User: The target is a DUF951 domain-containing protein from Chloroflexota.

Target sequence: MTQLDIQVDDVVHLRKQHPCGGWQWRVFRIGADIGIVCLTCHRRLMLPRHKFRKAIKTIEHRRSAQPENGDSLLLSESSTSGNP

Starting antibody Fv, with heavy (HC) and light (LC) chains each numbered sequentially: VH: QVQLVESGGGVVRPGRSLRLSCAASGFTFSESVMNWVRQAPGKGLEWVAYINAYSSKAYYRDSVKGRFTISRDDSKNTLYLQMNSLRTEDTAVYYCARKALSYIPGLGYVSIMDVWGLGTTVTVSS VL: DIVMTQSPLSLSVTPGEPASISCRSSQSLLLDGIGDLLDWYLQKPGHSPQLLIYLNSNRFSGVPDRFSGSGSGTEYTLKISRVEAEDVGVYYCMQDLQDPYTFGQGTKLEIK

Modelled complex:
Amino acid sequence: MTQLDIQVDDVVHLRKQHPCGGWQWRVFRIGADIGIVCLTCHRRLMLPRHKFRKAIKTIEHRRSAQPENGDSLLLSESSTSGNP
Amino acid sequence: QVQLVESGGGVVRPGRSLRLSCAASGFTFSESVMNWVRQAPGKGLEWVAYINAYSSKAYYRDSVKGRFTISRDDSKNTLYLQMNSLRTEDTAVYYCARKALSYIPGLGYVSIMDVWGLGTTVTVSS
Amino acid sequence: DIVMTQSPLSLSVTPGEPASISCRSSQSLLLDGIGDLLDWYLQKPGHSPQLLIYLNSNRFSGVPDRFSGSGSGTEYTLKISRVEAEDVGVYYCMQDLQDPYTFGQGTKLEIK
Repeated sequence: MTQLDIQVDDVVHLRKQHPCGGWQWRVFRIGADIGIVCLTCHRRLMLPRHKFRKAIKTIEHRRSAQPENGDSLLLSESSTSGNP
Repeated sequence: QVQLVESGGGVVRPGRSLRLSCAASGFTFSESVMNWVRQAPGKGLEWVAYINAYSSKAYYRDSVKGRFTISRDDSKNTLYLQMNSLRTEDTAVYYCARKALSYIPGLGYVSIMDVWGLGTTVTVSS
Repeated sequence: DIVMTQSPLSLSVTPGEPASISCRSSQSLLLDGIGDLLDWYLQKPGHSPQLLIYLNSNRFSGVPDRFSGSGSGTEYTLKISRVEAEDVGVYYCMQDLQDPYTFGQGTKLEIK
């Protein structure tokens, strides 16, 4: 079973372009489904975890390193951060 | 402070053109979805157009498609509305409004139309 | 297009008394996992519109707690628990579920 290594506030680049022309989405909710918001059109989507995992191209973790303070869900698969 | 200031309104005859501008300050303009909303004298609010963040796609109400063009210059923090082939029914106060992502505890990121300009008046009459 | 219908269109209220404004949509504004995509605005006389309530029940920053929104699906209500003189103006509901965004006709609130 593959774990997701994502946090609220992470920015993901998806493999398919959104119809609005955008590629980047911010994670706003982590639960049974993953909530993401398009940074281009601001539309919100809820995706089952398995669909979300398959849709990710790269992950940019937005939380700075905080000593002693972060929990995260871990992906078993590697992720590639995009250029800032 | 977050501000939106419209300009470019005026009195014109039918068939003429006007270009409205909306100067933005106090926020990251490129990340916002920008809207024009109008209000005819004594009437309610009517959405006209929006343009997505990063100048991606623009959307229009049917009655202005082909006549109006919304655009933005993110380097100047300015939203535009080019209005061609103006008609008397286009007479209104035109408001610029931003839709910005706000983090709300319990809801996450929500896009809300939270800041409106003061409006600029367009009058189309013979 | 989603039609937004407000009632009443005009309302006179004695200061300190409650007020209630209804908004009905021609189709459901409820989006699963997200909520009801319905916002409320107030336009005070001589001013531009200001956001009061977003996603049906959430007060925007600085909006007094006497304002509340309720309902779901196709029927929504804005309530003011005790009307004050500063609440005078025209109230609009708006849907942003789909293009084109549409507003209700407006409800003018006046003080008796």

Model: All structures and binding effects here are computed, and confirming them would take experiments.

User: What happens with HC Ala100 to Gly plus HC Tyr109 to Val?

Model: The pair gives a large predicted loss. In the starting design, HC Tyr109 hydrogen-bonds to target Asp9 and rests against Arg26 and Phe28, while HC Ala100 only grazes target His42. The candidate has no reliable pose. Valine lacks tyrosine's reach and hydroxyl, and glycine may loosen the loop, so either could be responsible.

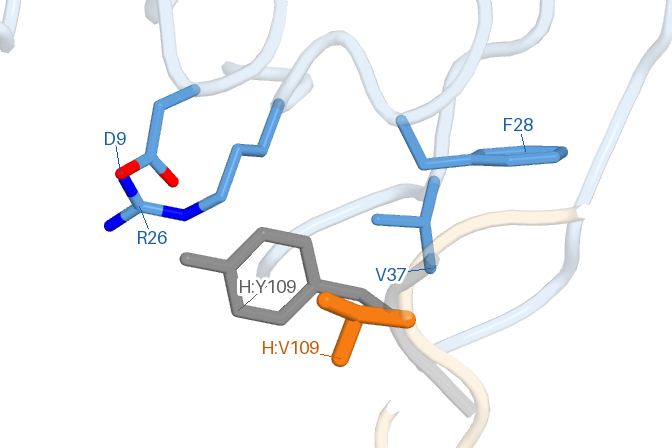
HC Tyr109 to Val, overlaid on the earlier pose by target Asp9, Arg26 and Phe28, with the old side chain gray, the new orange and target residues blue. In every panel, a dashed line is a polar contact in that particular model; the text follows the consensus of the predictions, so the two can differ.

User: What about HC Val33 to Tyr?

Model: It is predicted to impair binding severely. This CDR-H1 valine sits against target Cys41 and His42, and with tyrosine the antibody cannot be placed confidently. The spot probably suits a compact, nonpolar side chain.

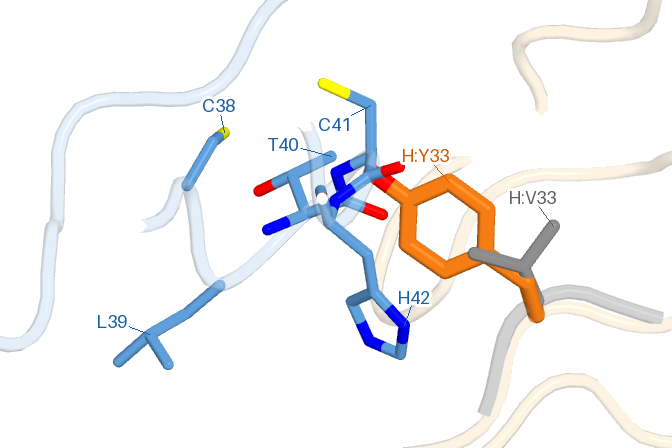
HC Val33 to Tyr, overlaid on the earlier pose near target Cys41 and His42.

User: And HC Leu107 to Ala with HC Tyr109 to His?

Model: Together they are predicted to be tolerated, without a gain, so the starting sequence remains the working design. HC residue 107 bonds to target Arg44 through its backbone, which alanine preserves. Histidine, aromatic and polar like tyrosine, keeps the hydrogen bond to target Asp9 and the packing against Arg26 and Phe28. Elsewhere, LC Tyr101 gains a hydrogen bond to target Arg43.

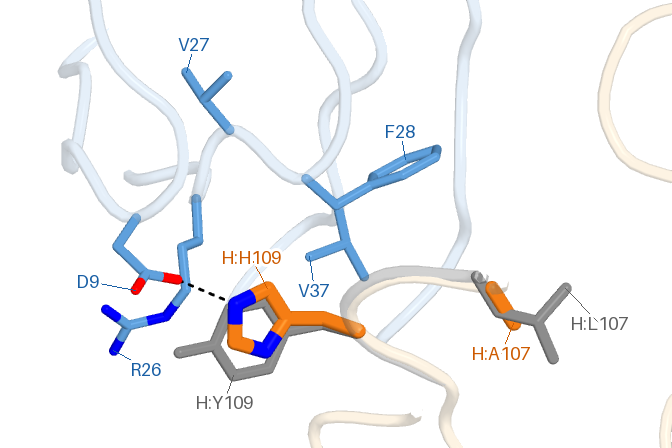
HC Leu107 to Ala and Tyr109 to His, with target Asp9, Arg26 and Phe28.

User: How does HC Ala100 to Leu fare?

Model: Predicted binding is about unchanged, and the replacement is not kept. Like alanine, leucine at this CDR-H3 position only brushes target His42. The pose shifts and HC Tyr109 gains contact with target Val37, to no net benefit.

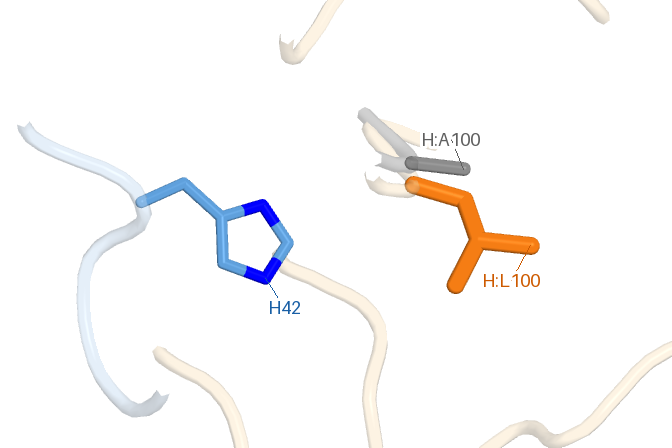
HC Ala100 to Leu beside target His42, with the old binder overlaid on the new pose.

User: What does HC Val33 to Thr do?

Model: This candidate is a far poorer predicted binder, with no dependable pose. Threonine is nearly valine's size but trades a methyl for a hydroxyl, which suggests that the contact with target Cys41 and His42 depends on nonpolar character as well as fit.

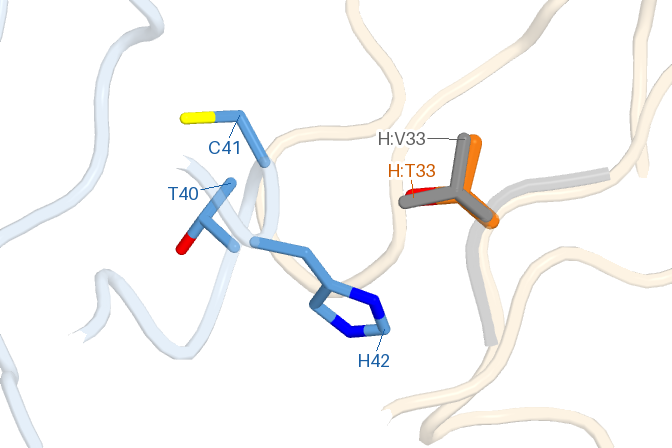
HC Val33 to Thr, overlaid on the earlier pose near target Thr40, Cys41 and His42.

User: And HC Leu101 to Ile?

Model: It is predicted to be neutral, so leucine stays. Both isomers lie against target Val37 and His42, as might be expected from their similar size and hydrophobicity. The pose moves, and HC Val110 comes to rest on target Arg44.

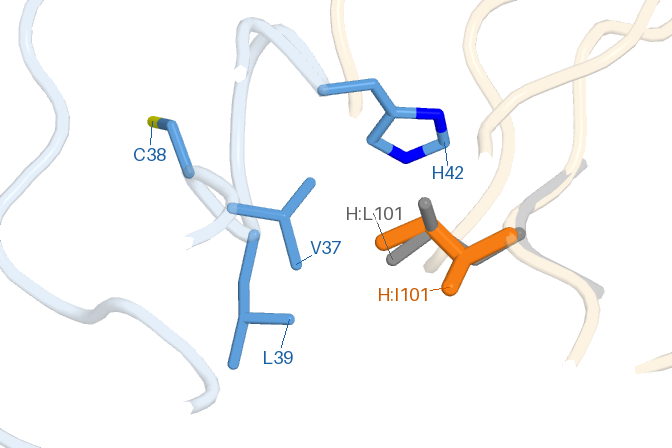
HC Leu101 to Ile, with target Val37 and His42.

User: What about HC Val110 to Gln together with HC Ser111 to Asn?

Model: The combination is predicted to be highly damaging. HC Ser111 sits against target His42 and hydrogen-bonds to it, whereas HC Val110 only skims target Arg44. No convincing complex emerges afterward. Asparagine may be too long to reproduce serine's bond, but its effect cannot be separated from glutamine's.

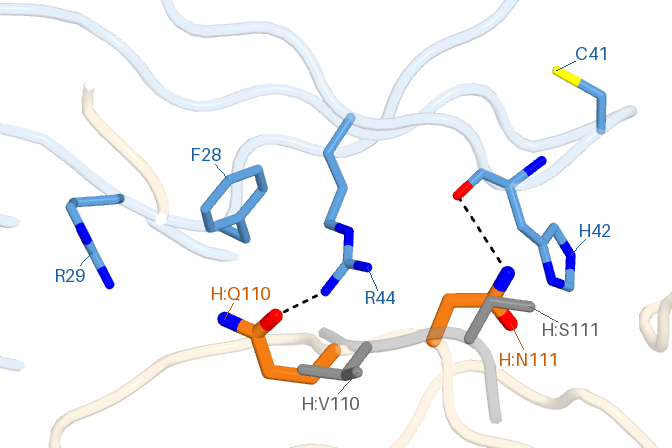
HC Val110 to Gln and Ser111 to Asn, with target His42 and Arg44.

User: How about HC Leu101 to Phe?

Model: A large predicted loss follows, and the binding mode becomes uncertain. The surface at target Val37 and His42 accepts leucine or isoleucine, so a larger, rigid ring probably fits badly despite being hydrophobic.

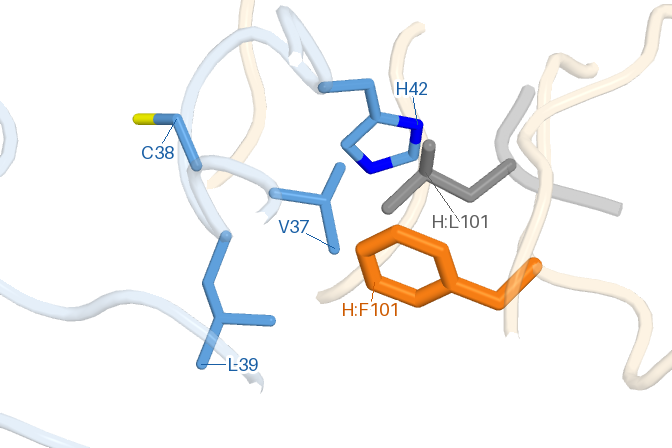
HC Leu101 to Phe, with target Val37, Leu39 and His42.

User: What comes of LC Leu31 to Gln?

Model: It is predicted to improve binding and joins the working design. Leucine at this CDR-L1 position makes no consistent target contact, while glutamine hydrogen-bonds to the backbone of target Arg44. Its amide offers a polar partner that leucine cannot, which plausibly explains the gain.

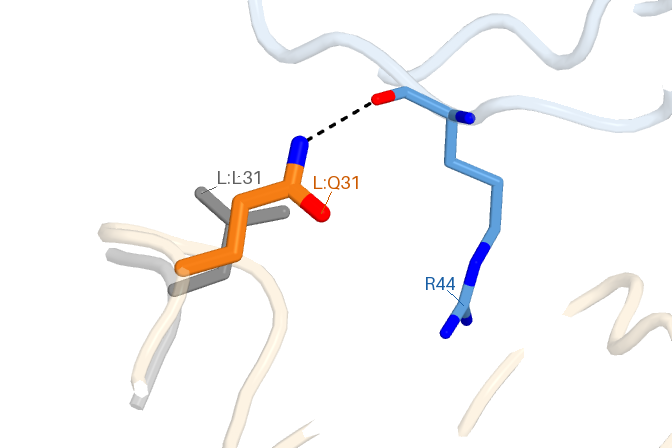
LC Leu31 to Gln beside target Arg44.

User: And HC Lys99 to Tyr?

Model: The candidate is a much poorer predicted binder than the working design. The lysine hardly meets target His42, and tyrosine yields no trustworthy pose, so direct contacts do not explain the loss.

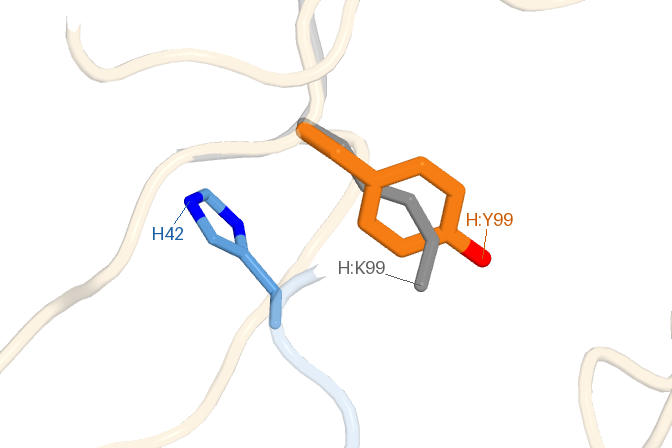
HC Lys99 to Tyr, overlaid on the earlier pose near target His42.

User: What happens with HC Leu101 to Pro plus HC Gly108 to Pro?

Model: They are predicted to impair binding greatly. HC Leu101 normally covers target Val37 and His42, and HC Gly108 lightly touches target Phe28, but this candidate has no well-defined placement. Proline restricts the backbone, so either replacement could distort CDR-H3, and losing leucine's packing may also matter.

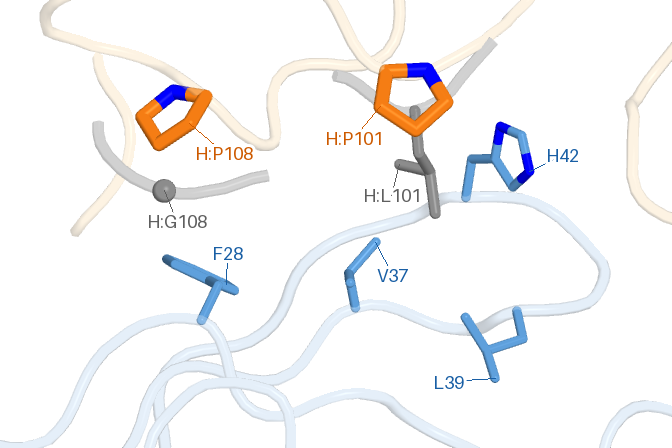
HC Leu101 to Pro and Gly108 to Pro, overlaid on the earlier pose near target Phe28, Val37 and His42.

User: How does LC Ile34 to Leu fare?

Model: It brings a predicted gain and is carried forward. Isoleucine contacts target Arg44 and Met46. Leucine keeps both, adds target Phe28 and Leu45, and bonds through its own backbone to Arg44. Moving the branch point outward seems to let this CDR-L1 residue settle across more of a largely hydrophobic patch.

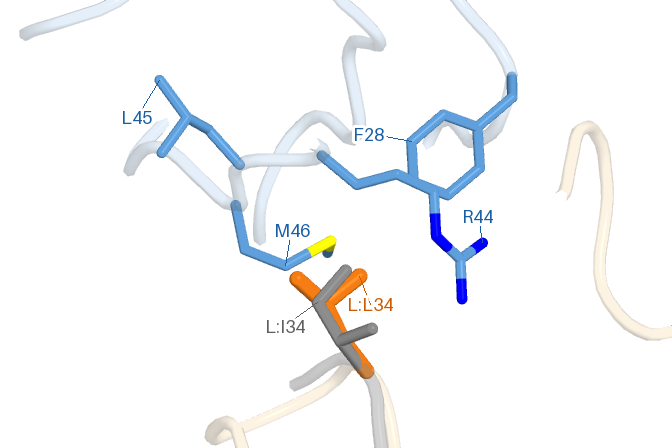
LC Ile34 to Leu by target Phe28, Arg44, Leu45 and Met46, with the old binder overlaid on the new pose.

User: What about LC Asp96 to Tyr?

Model: This is predicted to be very damaging. In the starting model, this CDR-L3 aspartate bonds to target Arg43 through its backbone, and with tyrosine no credible pose is found. Added bulk might displace the loop, or losing negative charge near the arginine might hurt.

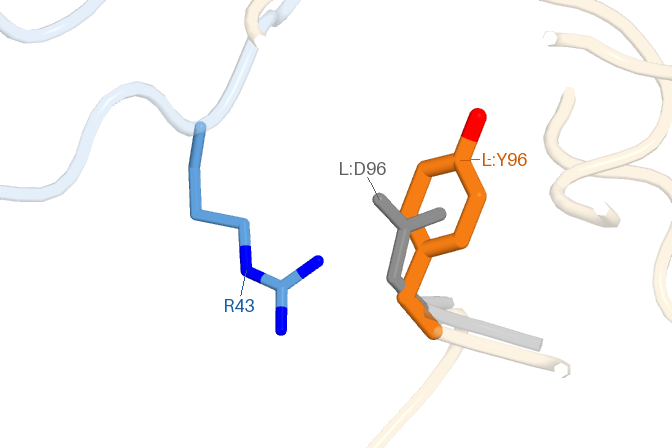
LC Asp96 to Tyr, overlaid on the earlier pose near target Arg43.

User: And HC Ser32 to Phe?

Model: The predicted loss is large. Serine has only a glancing contact with target His42, and the candidate's placement is unresolved. Lost contacts explain little here, though the ring may crowd CDR-H1.

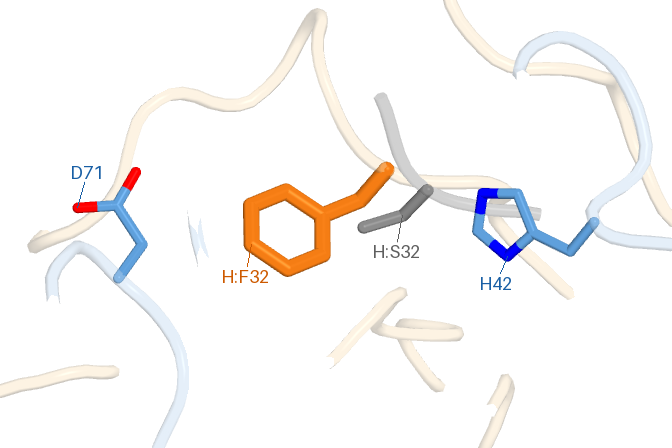
HC Ser32 to Phe, with target His42 and Asp71.

User: What does HC Tyr50 to Arg with LC Leu37 to Asp do?

Model: The pair is predicted to be advantageous, and both are kept. LC Leu37 scarcely reaches target Arg43, whereas aspartate forms a salt bridge with it. HC Tyr50 has no persistent contact, and arginine there just grazes target Cys41. Meanwhile, HC Leu107 and Tyr109 lose their backbone hydrogen bonds to target Arg44. The new charge pairing is a plausible benefit, but neither replacement is assessed alone.

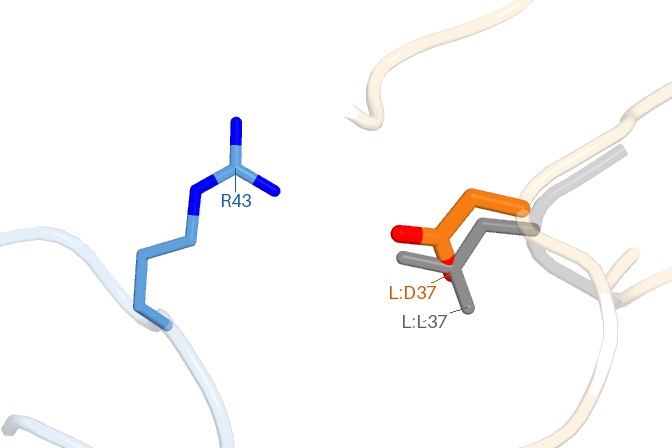
LC Leu37 to Asp beside target Arg43.

User: Which design is best overall?

Model: The one combining HC Tyr50 to Arg with LC Leu31 to Gln, Ile34 to Leu and Leu37 to Asp. It is a far better predicted binder than the start, and its interface is modelled with moderate confidence.

Final sequence: VH: QVQLVESGGGVVRPGRSLRLSCAASGFTFSESVMNWVRQAPGKGLEWVARINAYSSKAYYRDSVKGRFTISRDDSKNTLYLQMNSLRTEDTAVYYCARKALSYIPGLGYVSIMDVWGLGTTVTVSS VL: DIVMTQSPLSLSVTPGEPASISCRSSQSLLQDGLGDDLDWYLQKPGHSPQLLIYLNSNRFSGVPDRFSGSGSGTEYTLKISRVEAEDVGVYYCMQDLQDPYTFGQGTKLEIK

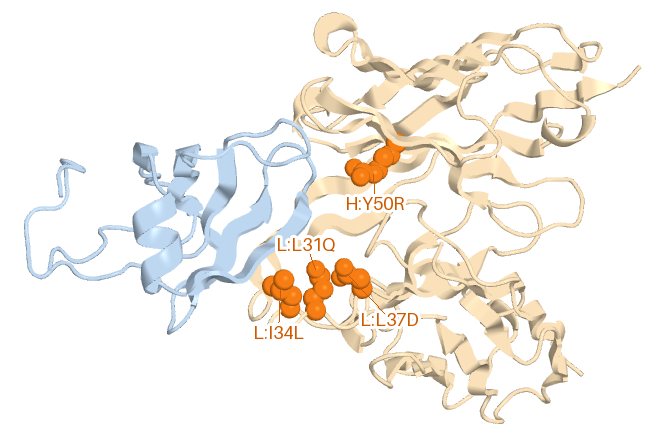
The final complex, with the target pale blue, the binder pale orange and side chains that differ from the start as orange spheres.

User: What does this target want from a binder?

Model: The predictions favor a close fit around target His42: compact, nonpolar valine at HC 33, leucine or isoleucine at HC 101, and a small hydrogen-bonding serine at HC 111. Alongside, HC Asn52 and Ala53 meet target Thr40, and HC Lys57 bonds to the backbone of target Pro19. HC 109 suits a polar aromatic ring that reaches target Asp9 while lying against Arg26 and Phe28.

On the light chain, they favor leucine at LC 34 across target Phe28 and Arg44 to Met46, and aspartate at LC 37 facing target Arg43, in company with HC Arg50. Glutamine is favored at LC 31, although its hydrogen bond is not evident in the final model.

They disfavor new aromatic bulk at HC 32, 33, 99 and 101 or LC 96, even where the original side chain contributes little contact, and threonine at HC 33. The paired CDR-H3 replacements that introduce prolines, remove the ring at HC 109 or enlarge HC Ser111 are also predicted to be damaging.